# Stepwise edits to a nanobody against an MxaD family protein

The target was an MxaD family protein from a Cellvibrionales bacterium.

Target sequence: MVELTVIRNISASIDTVWAVLDDYGNLSWIPGADNVEVIGEGVGMTRRLHMPGLDSPIDETLTAKDIAAKTFSYTIPKNAVIPFDDYNATVSVTGDGGSATVNWYCSFDQGDVPEADAKSMIEGSYTMMLDALADKLEA

Starting nanobody, numbered sequentially along the chain: DVQLQESGGGLVQAGGSLRLSCAASGSVLIYAAMGWWRQAPGKEREFVARISRDGETELADSVKGRFTISIDSAENTLALQMNRLKPEDTAVYYCFARNLLDYWGQGTQVTVSS

Predicted starting complex, target first:
Amino acid sequence: MVELTVIRNISASIDTVWAVLDDYGNLSWIPGADNVEVIGEGVGMTRRLHMPGLDSPIDETLTAKDIAAKTFSYTIPKNAVIPFDDYNATVSVTGDGGSATVNWYCSFDQGDVPEADAKSMIEGSYTMMLDALADKLEA
Amino acid sequence: DVQLQESGGGLVQAGGSLRLSCAASGSVLIYAAMGWWRQAPGKEREFVARISRDGETELADSVKGRFTISIDSAENTLALQMNRLKPEDTAVYYCFARNLLDYWGQGTQVTVSS
Repeated sequence: MVELTVIRNISASIDTVWAVLDDYGNLSWIPGADNVEVIGEGVGMTRRLHMPGLDSPIDETLTAKDIAAKTFSYTIPKNAVIPFDDYNATVSVTGDGGSATVNWYCSFDQGDVPEADAKSMIEGSYTMMLDALADKLEA
Repeated sequence: DVQLQESGGGLVQAGGSLRLSCAASGSVLIYAAMGWWRQAPGKEREFVARISRDGETELADSVKGRFTISIDSAENTLALQMNRLKPEDTAVYYCFARNLLDYWGQGTQVTVSS
């Protein structure tokens, strides 16, 4: 089992950062996430990412959201891109003054993939996405 | 960070063979697919071959029957065996890998003389 957290400080208000992340089906802030299908509304909704050159999509299903605490959780079923079981993630936004901190946690069973490589893969993806979020909101 | 390093390019006579290798810095098991693309001068980069994690392969029509793609998990490398090479195969060949992100090698030159 792998657990990891990526933390990113963003020079924008908590409400500004949360407004982007709260809009669960809208991944326009991620470069390259151009083909996203939204299925359902609210808790239980799925954002379905279609990856060019790959046969199956990545389904990310919202399992919990607390607007007051500015946190949400989601799952991703094992798929061709993320070959891991029991993938669960939680995103939260905190902060003080004029800045916000995004905490992106996940846990999963990496199976036969070496733990360090599986961890590095997901950390790299989270880092890339949070850098893009910061670039968008700090500009 | 992920690095892909190609090797095995060079100059070869038409009808000859070359084997390209691509070494990955992390386990090849993290990629949904790996493959090869090529770019000749003045042309767009074009697909050559792909292999998925489950071992399914796809080759461009122009190379079917001549090229073979494989992964060596023990050596942690992707390979492209190129047989019966033609001058039209002359290009820079790029290793490609995909998971949540796309990764490209720097390329290796293959030159096929008539």

All structures and outcomes were computed rather than measured, so every statement about binding is a prediction drawn from a modeled interface.

## 1. Positions 26 and 56

Changing the binder's glycine 26 to serine and glutamate 56 to aspartate brought a large predicted loss relative to the starting design. Gly26, in CDR1, had grazed target Asp117, while Glu56, in CDR2, had sat near the like charge of target Asp55. The nanobody adopted a different pose in which neither new residue kept a steady contact. The two edits could not be judged separately here.

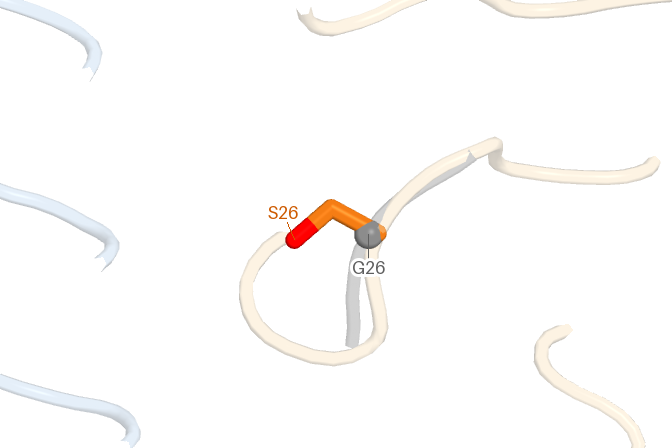
Glycine 26 to serine, with the old binder laid onto the new pose and no target residue near enough to draw; close-ups show old side chains in gray, new ones in orange and target residues in blue. Dashes in these pictures mark polar contacts in a single prediction; the description keeps to bonds found in a majority of the models.

## 2. Position 98

With arginine 98 changed to methionine in CDR3, the design ranked better and became the running best. Arg98 had hydrogen-bonded to the backbone of target Pro52 and rested against Pro52 and Leu54. Met98 kept only the Leu54 contact, while binder Leu29 gained one with target Val113. An uncharged, hydrophobic side chain probably suited this nonpolar stretch of loop well enough to outweigh the lost hydrogen bond.

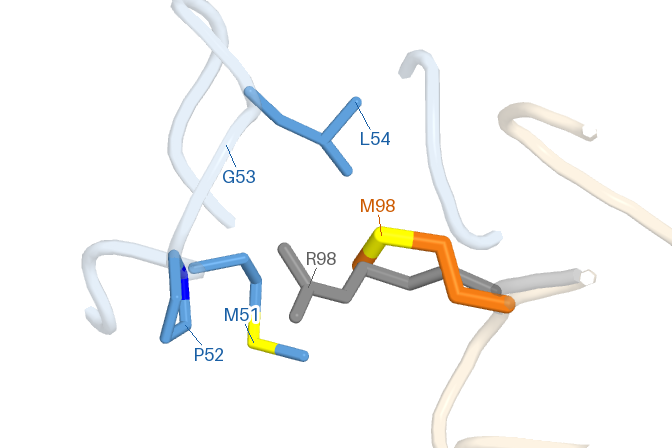
Arginine 98 to methionine, beside target Met51, Pro52, Gly53 and Leu54.

## 3. Position 100

Leucine 100 to phenylalanine, also in CDR3, was expected to give a weaker binder than the running best. Leu100 had nestled between target loop residues Val81 and Ile82 and helix residues Met121 and Ser125. Phe100 reached all four, but neighboring binder Leu101 lost target Met128. The larger, flat ring may have fitted this largely hydrophobic site less comfortably.

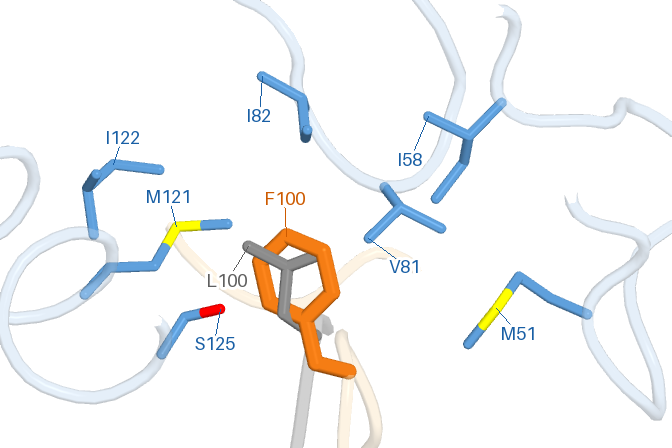
Leucine 100 to phenylalanine, among target residues including Val81, Ile82, Met121 and Ser125.

## 4. Position 26

On its own, glycine 26 to serine ranked far worse than the running best. Gly26 had only brushed target Asp117, yet the variant could not be placed reliably on the target. So faint a contact did not explain the loss. Glycine allows backbone angles that other residues disfavor, so an effect on the shape of CDR1 was possible.

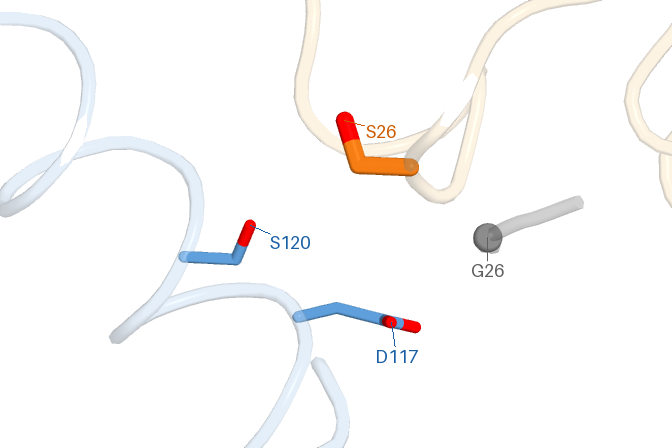
Glycine 26 to serine, with target Asp117 and Ser120.

## 5. Positions 26 and 31

Pairing glycine 26 to serine with tyrosine 31 to phenylalanine produced a predicted gain, and both edits joined Met98 in the running best. Ser26 skimmed target Asp117 as glycine had, and neither aromatic residue at 31 touched the target steadily. Between the edited positions, binder Ile30 picked up a hydrophobic contact with target Met121.

Comparison with step 4 showed that removing the hydroxyl at 31 made the difference when Ser26 was present, perhaps by letting CDR1 settle differently. Phe31 was never tested without the serine edit.

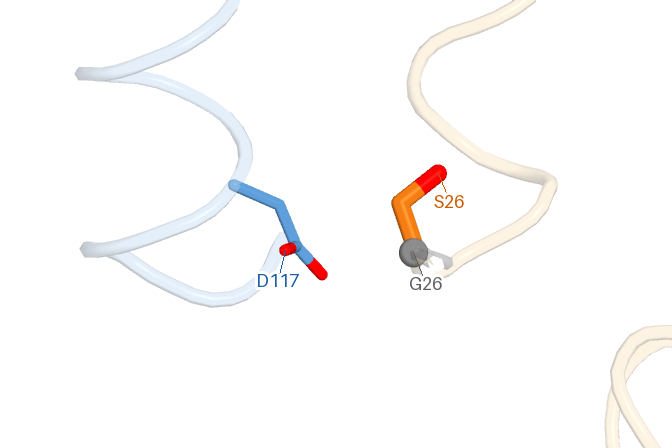
Glycine 26 to serine, made alongside the edit at 31, with target Asp117.

## 6. Positions 27 and 53

A large predicted loss followed when serine 27 was changed to glycine and arginine 53 to histidine. Ser27, in CDR1, had lain against target Pro114 and made a backbone hydrogen bond with Asp117; Gly27 held no steady contact. Arg53, in CDR2, had hydrogen-bonded to the backbone of target Ala80 and leaned on Pro83. In a shifted pose, the shorter His53 instead met Asp117 and Met121, hydrogen-bonding to the former.

Binder Ile30 gained target Ser120, and framework Trp37 gained Pro52 and Gly53. However, binder Leu29 lost Val113, and Leu100 lost Val81 and Met121. The original residues may have helped fix the nanobody's orientation, though their contributions were not separated.

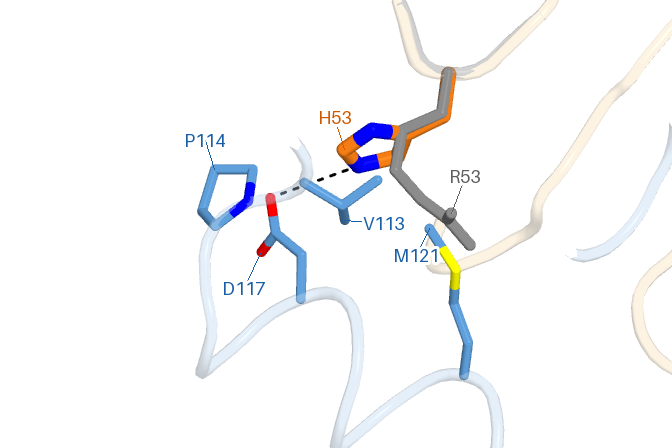
Arginine 53 to histidine, with the old binder laid onto the new pose, near target Val113, Pro114, Asp117 and Met121.

## 7. Position 100

The variant carrying leucine 100 to histidine ranked far below the running best. His100 stayed against target Met121 and Ser125 but gave up leucine's contacts with Val81 and Ile82. A polar ring was probably a poor partner for those aliphatic side chains, and the residue no longer bridged loop and helix.

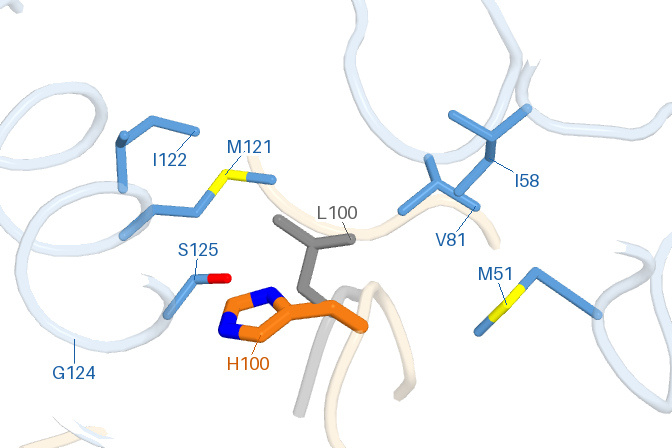
Leucine 100 to histidine, among target residues including Val81, Met121 and Ser125.

## 8. Position 98

Methionine 98 to phenylalanine left the ranking about the same, and Met98 was retained. Both side chains rested on target Leu54. Together with step 2, this suggested that the position favored hydrophobic character without demanding a particular shape.

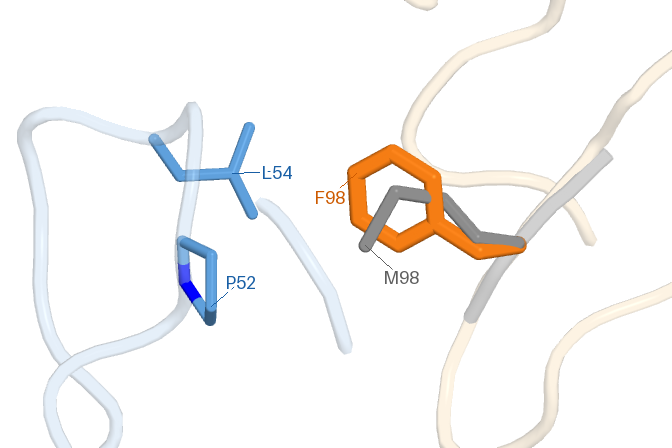
Methionine 98 to phenylalanine, beside target Pro52 and Leu54.

## 9. Positions 29 and 100

Combining leucine 29 to arginine with leucine 100 to phenylalanine gave a design expected to bind more weakly than the running best. Arg29, in CDR1, preserved leucine's contacts with target Asp112 and Val113 and added a salt bridge to Asp112. Phe100 kept target Val81, Ile82 and Ser125 but traded Met121 for the strand residue Ile58. The new charge pair was not enough to make the combination favorable, and step 3 pointed to phenylalanine as a likely liability.

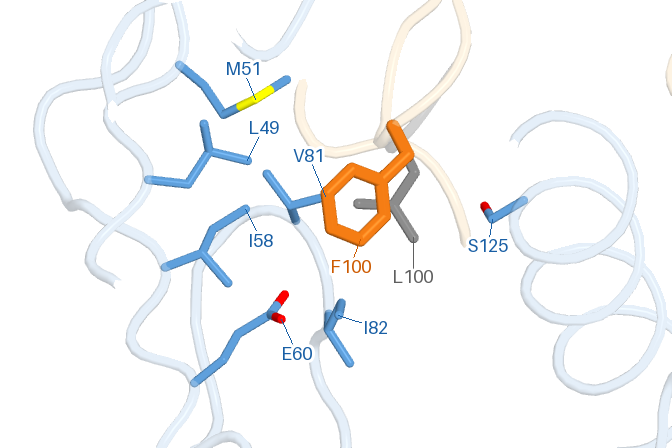
Leucine 100 to phenylalanine, made alongside the edit at 29, with target residues including Ile58, Val81, Ile82 and Ser125.

## 10. Position 100

Leucine 100 to phenylalanine, now made alone in the design carrying Ser26 and Phe31, ranked worse. Of leucine's four target partners, the ring kept only Ser125, moving toward Met128 and Met129. Phenylalanine had thus settled differently in each of three variants, consistent with a side chain that lacked one good fit at this site.

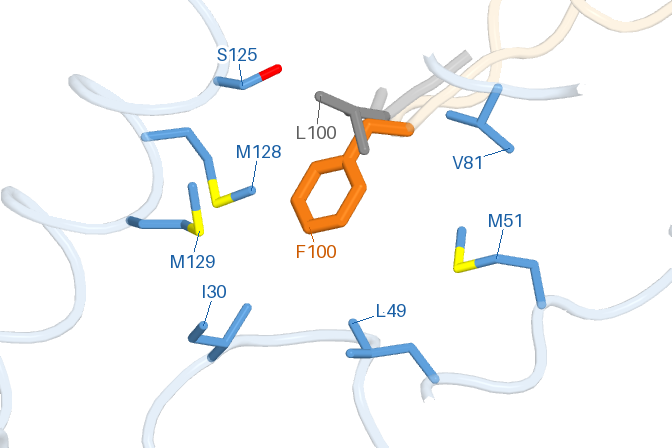
Leucine 100 to phenylalanine, with target residues including Val81, Ser125, Met128 and Met129.

## 11. Positions 26 and 99

Serine 26 to tyrosine together with asparagine 99 to tyrosine led to a large predicted loss. Where Ser26 had grazed target Asp117, Tyr26 lay against Ser120 and Met121 and hydrogen-bonded to Ser120. In CDR3, Tyr99 kept asparagine's contact with target Met121 and added Ile82. Binder Val2 also reached Met121, Ile30 reached Val113, and Arg53 hydrogen-bonded to the backbone of Val81.

Against these additions, binder Leu29 lost target Val113, and Leu100 lost Val81 and Met121, just as in step 6. One or both bulky rings may have displaced contacts that mattered more than those they created.

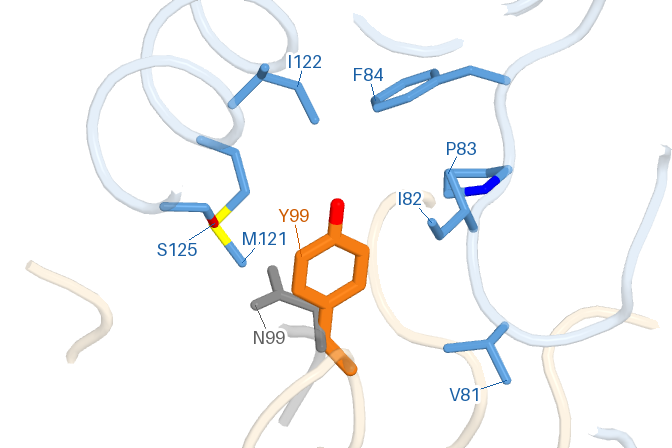
Asparagine 99 to tyrosine, made alongside the edit at 26, with target residues including Ile82 and Met121.

## 12. Positions 27 and 99

A much weaker binder was expected after serine 27 was changed to tryptophan and asparagine 99 to methionine. Ser27 had engaged target Pro114 and Asp117, and Asn99 had touched Met121, but the variant had no dependable pose. Tryptophan may have been too large for the close approach to Asp117, although the edit at 99 could also have been responsible.

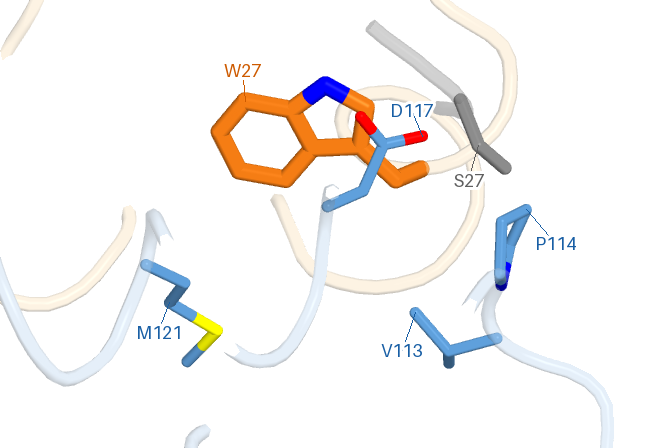
Serine 27 to tryptophan, with the variant laid onto the earlier design's pose, near target Val113, Pro114, Asp117 and Met121.

## 13. Positions 27 and 99

With serine 27 changed to isoleucine and asparagine 99 to valine, the design ranked far worse. Its placement was too uncertain to show what became of the contacts with target Pro114, Asp117 and Met121. Both edits replaced a small polar residue with a hydrophobic one that branches near the backbone, and either might have distorted its loop.

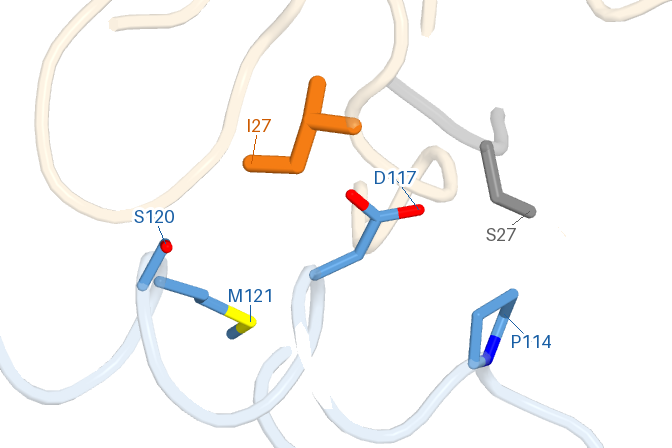
Serine 27 to isoleucine, with the variant laid onto the earlier design's pose, near target Pro114, Asp117, Ser120 and Met121.

## 14. Positions 27 and 100

The predicted loss was large for serine 27 to glycine combined with leucine 100 to proline. No convincing arrangement of the complex emerged. Glycine removed the side chain beside target Pro114 and could have loosened CDR1. Proline restricts the backbone and probably could not span target Val81, Ile82, Met121 and Ser125 as leucine had. Neither edit was tested alone.

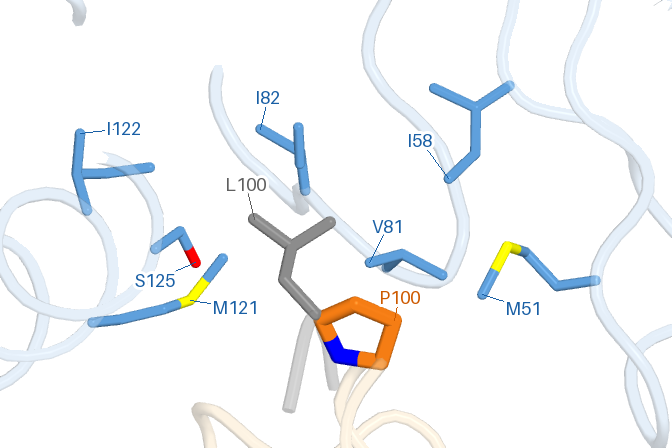
Leucine 100 to proline, made alongside the edit at 27, with target residues including Val81, Ile82, Met121 and Ser125.

## 15. Position 26

Changing serine 26 to arginine made little difference to the ranking, so Ser26 stayed. In place of serine's faint contact, Arg26 lay against target Asp117, formed a salt bridge with it and hydrogen-bonded to Ser120. Meanwhile, binder Ile30 lost target Met121. That loss may have offset the new bonds, or the bonds may have been worth little because they competed with water.

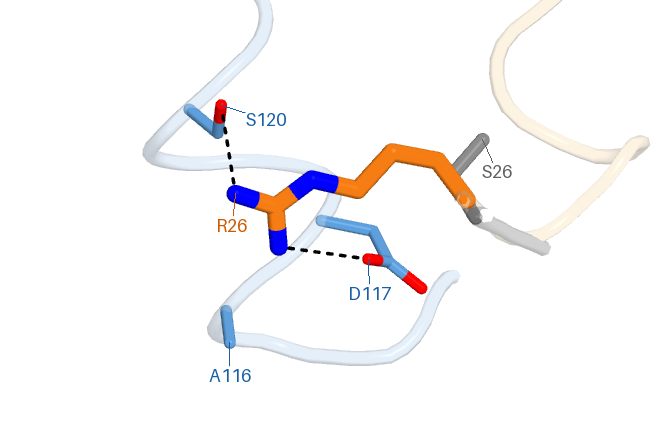
Serine 26 to arginine, beside target Ala116, Asp117 and Ser120.

## 16. Position 101

Leucine 101 to isoleucine, in CDR3, ranked worse than the running best. Both isomers touched Met128 on the target helix, so the contacts did not account for the difference. Isoleucine's branch next to the backbone may have suited the loop less well.

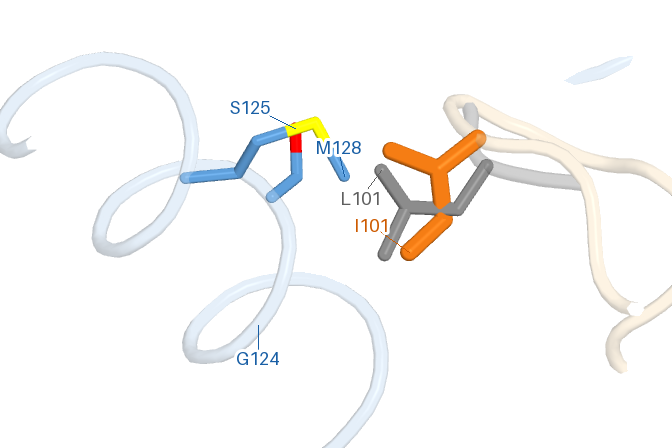
Leucine 101 to isoleucine, facing target Gly124, Ser125 and Met128.

## 17. Positions 26 and 101

Serine 26 to arginine plus leucine 101 to glutamine ranked about level with the running best and was not carried forward. Arg26 repeated its salt bridge to target Asp117 and its hydrogen bond to Ser120. Gln101 gave up leucine's contact with target Met128 and only skimmed Gly124 and Ser125. Since Arg26 alone had also changed little, the Met128 contact appeared dispensable, at least with arginine present.

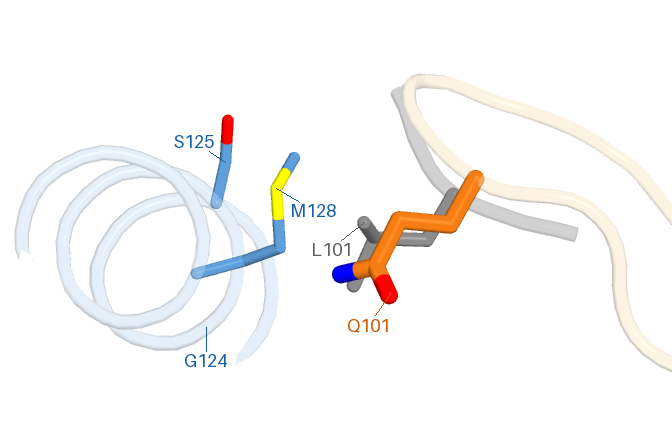
Leucine 101 to glutamine, made alongside the edit at 26, facing target Gly124, Ser125 and Met128.

## The final design and the target's preferences

The best design overall came from step 5 and carried glycine 26 to serine, tyrosine 31 to phenylalanine and arginine 98 to methionine. It ranked far better than the starting nanobody, and its interface was predicted with confidence.

Final sequence: DVQLQESGGGLVQAGGSLRLSCAASSSVLIFAAMGWWRQAPGKEREFVARISRDGETELADSVKGRFTISIDSAENTLALQMNRLKPEDTAVYYCFAMNLLDYWGQGTQVTVSS

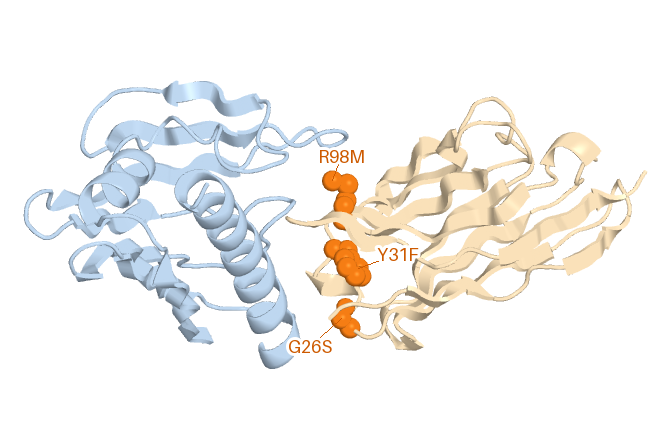
The final complex, with the target in pale blue, the binder in pale orange and side chains that differ from the start as orange spheres.

The predictions favored a mostly hydrophobic interface. The clearest preference was for leucine at binder position 100, bridging target Val81 and Ile82 to Met121 and Ser125. Position 98 suited methionine or phenylalanine against target Leu54. Binder Leu29, Ile30 and Ala32 extended the nonpolar contact across target Val113, Met121, Leu54 and Val81. Position 101 accepted leucine or, alongside Arg26, glutamine. Serine at 26 was favored only with phenylalanine at 31, and arginine could then replace it.

The predictions also supported keeping binder Ser27 beside target Pro114 and Asp117, Arg53 reaching the Ala80 backbone, and Asn99 against Met121. Every variant that altered one of them ranked far worse, though always with a second edit present.

Disfavored choices included phenylalanine or histidine at 100, arginine at 98 and isoleucine at 101. Variants with added salt bridges to target Asp112 or Asp117 brought no predicted gain, and new contacts elsewhere did not compensate when Leu29 and Leu100 were drawn away from their hydrophobic partners.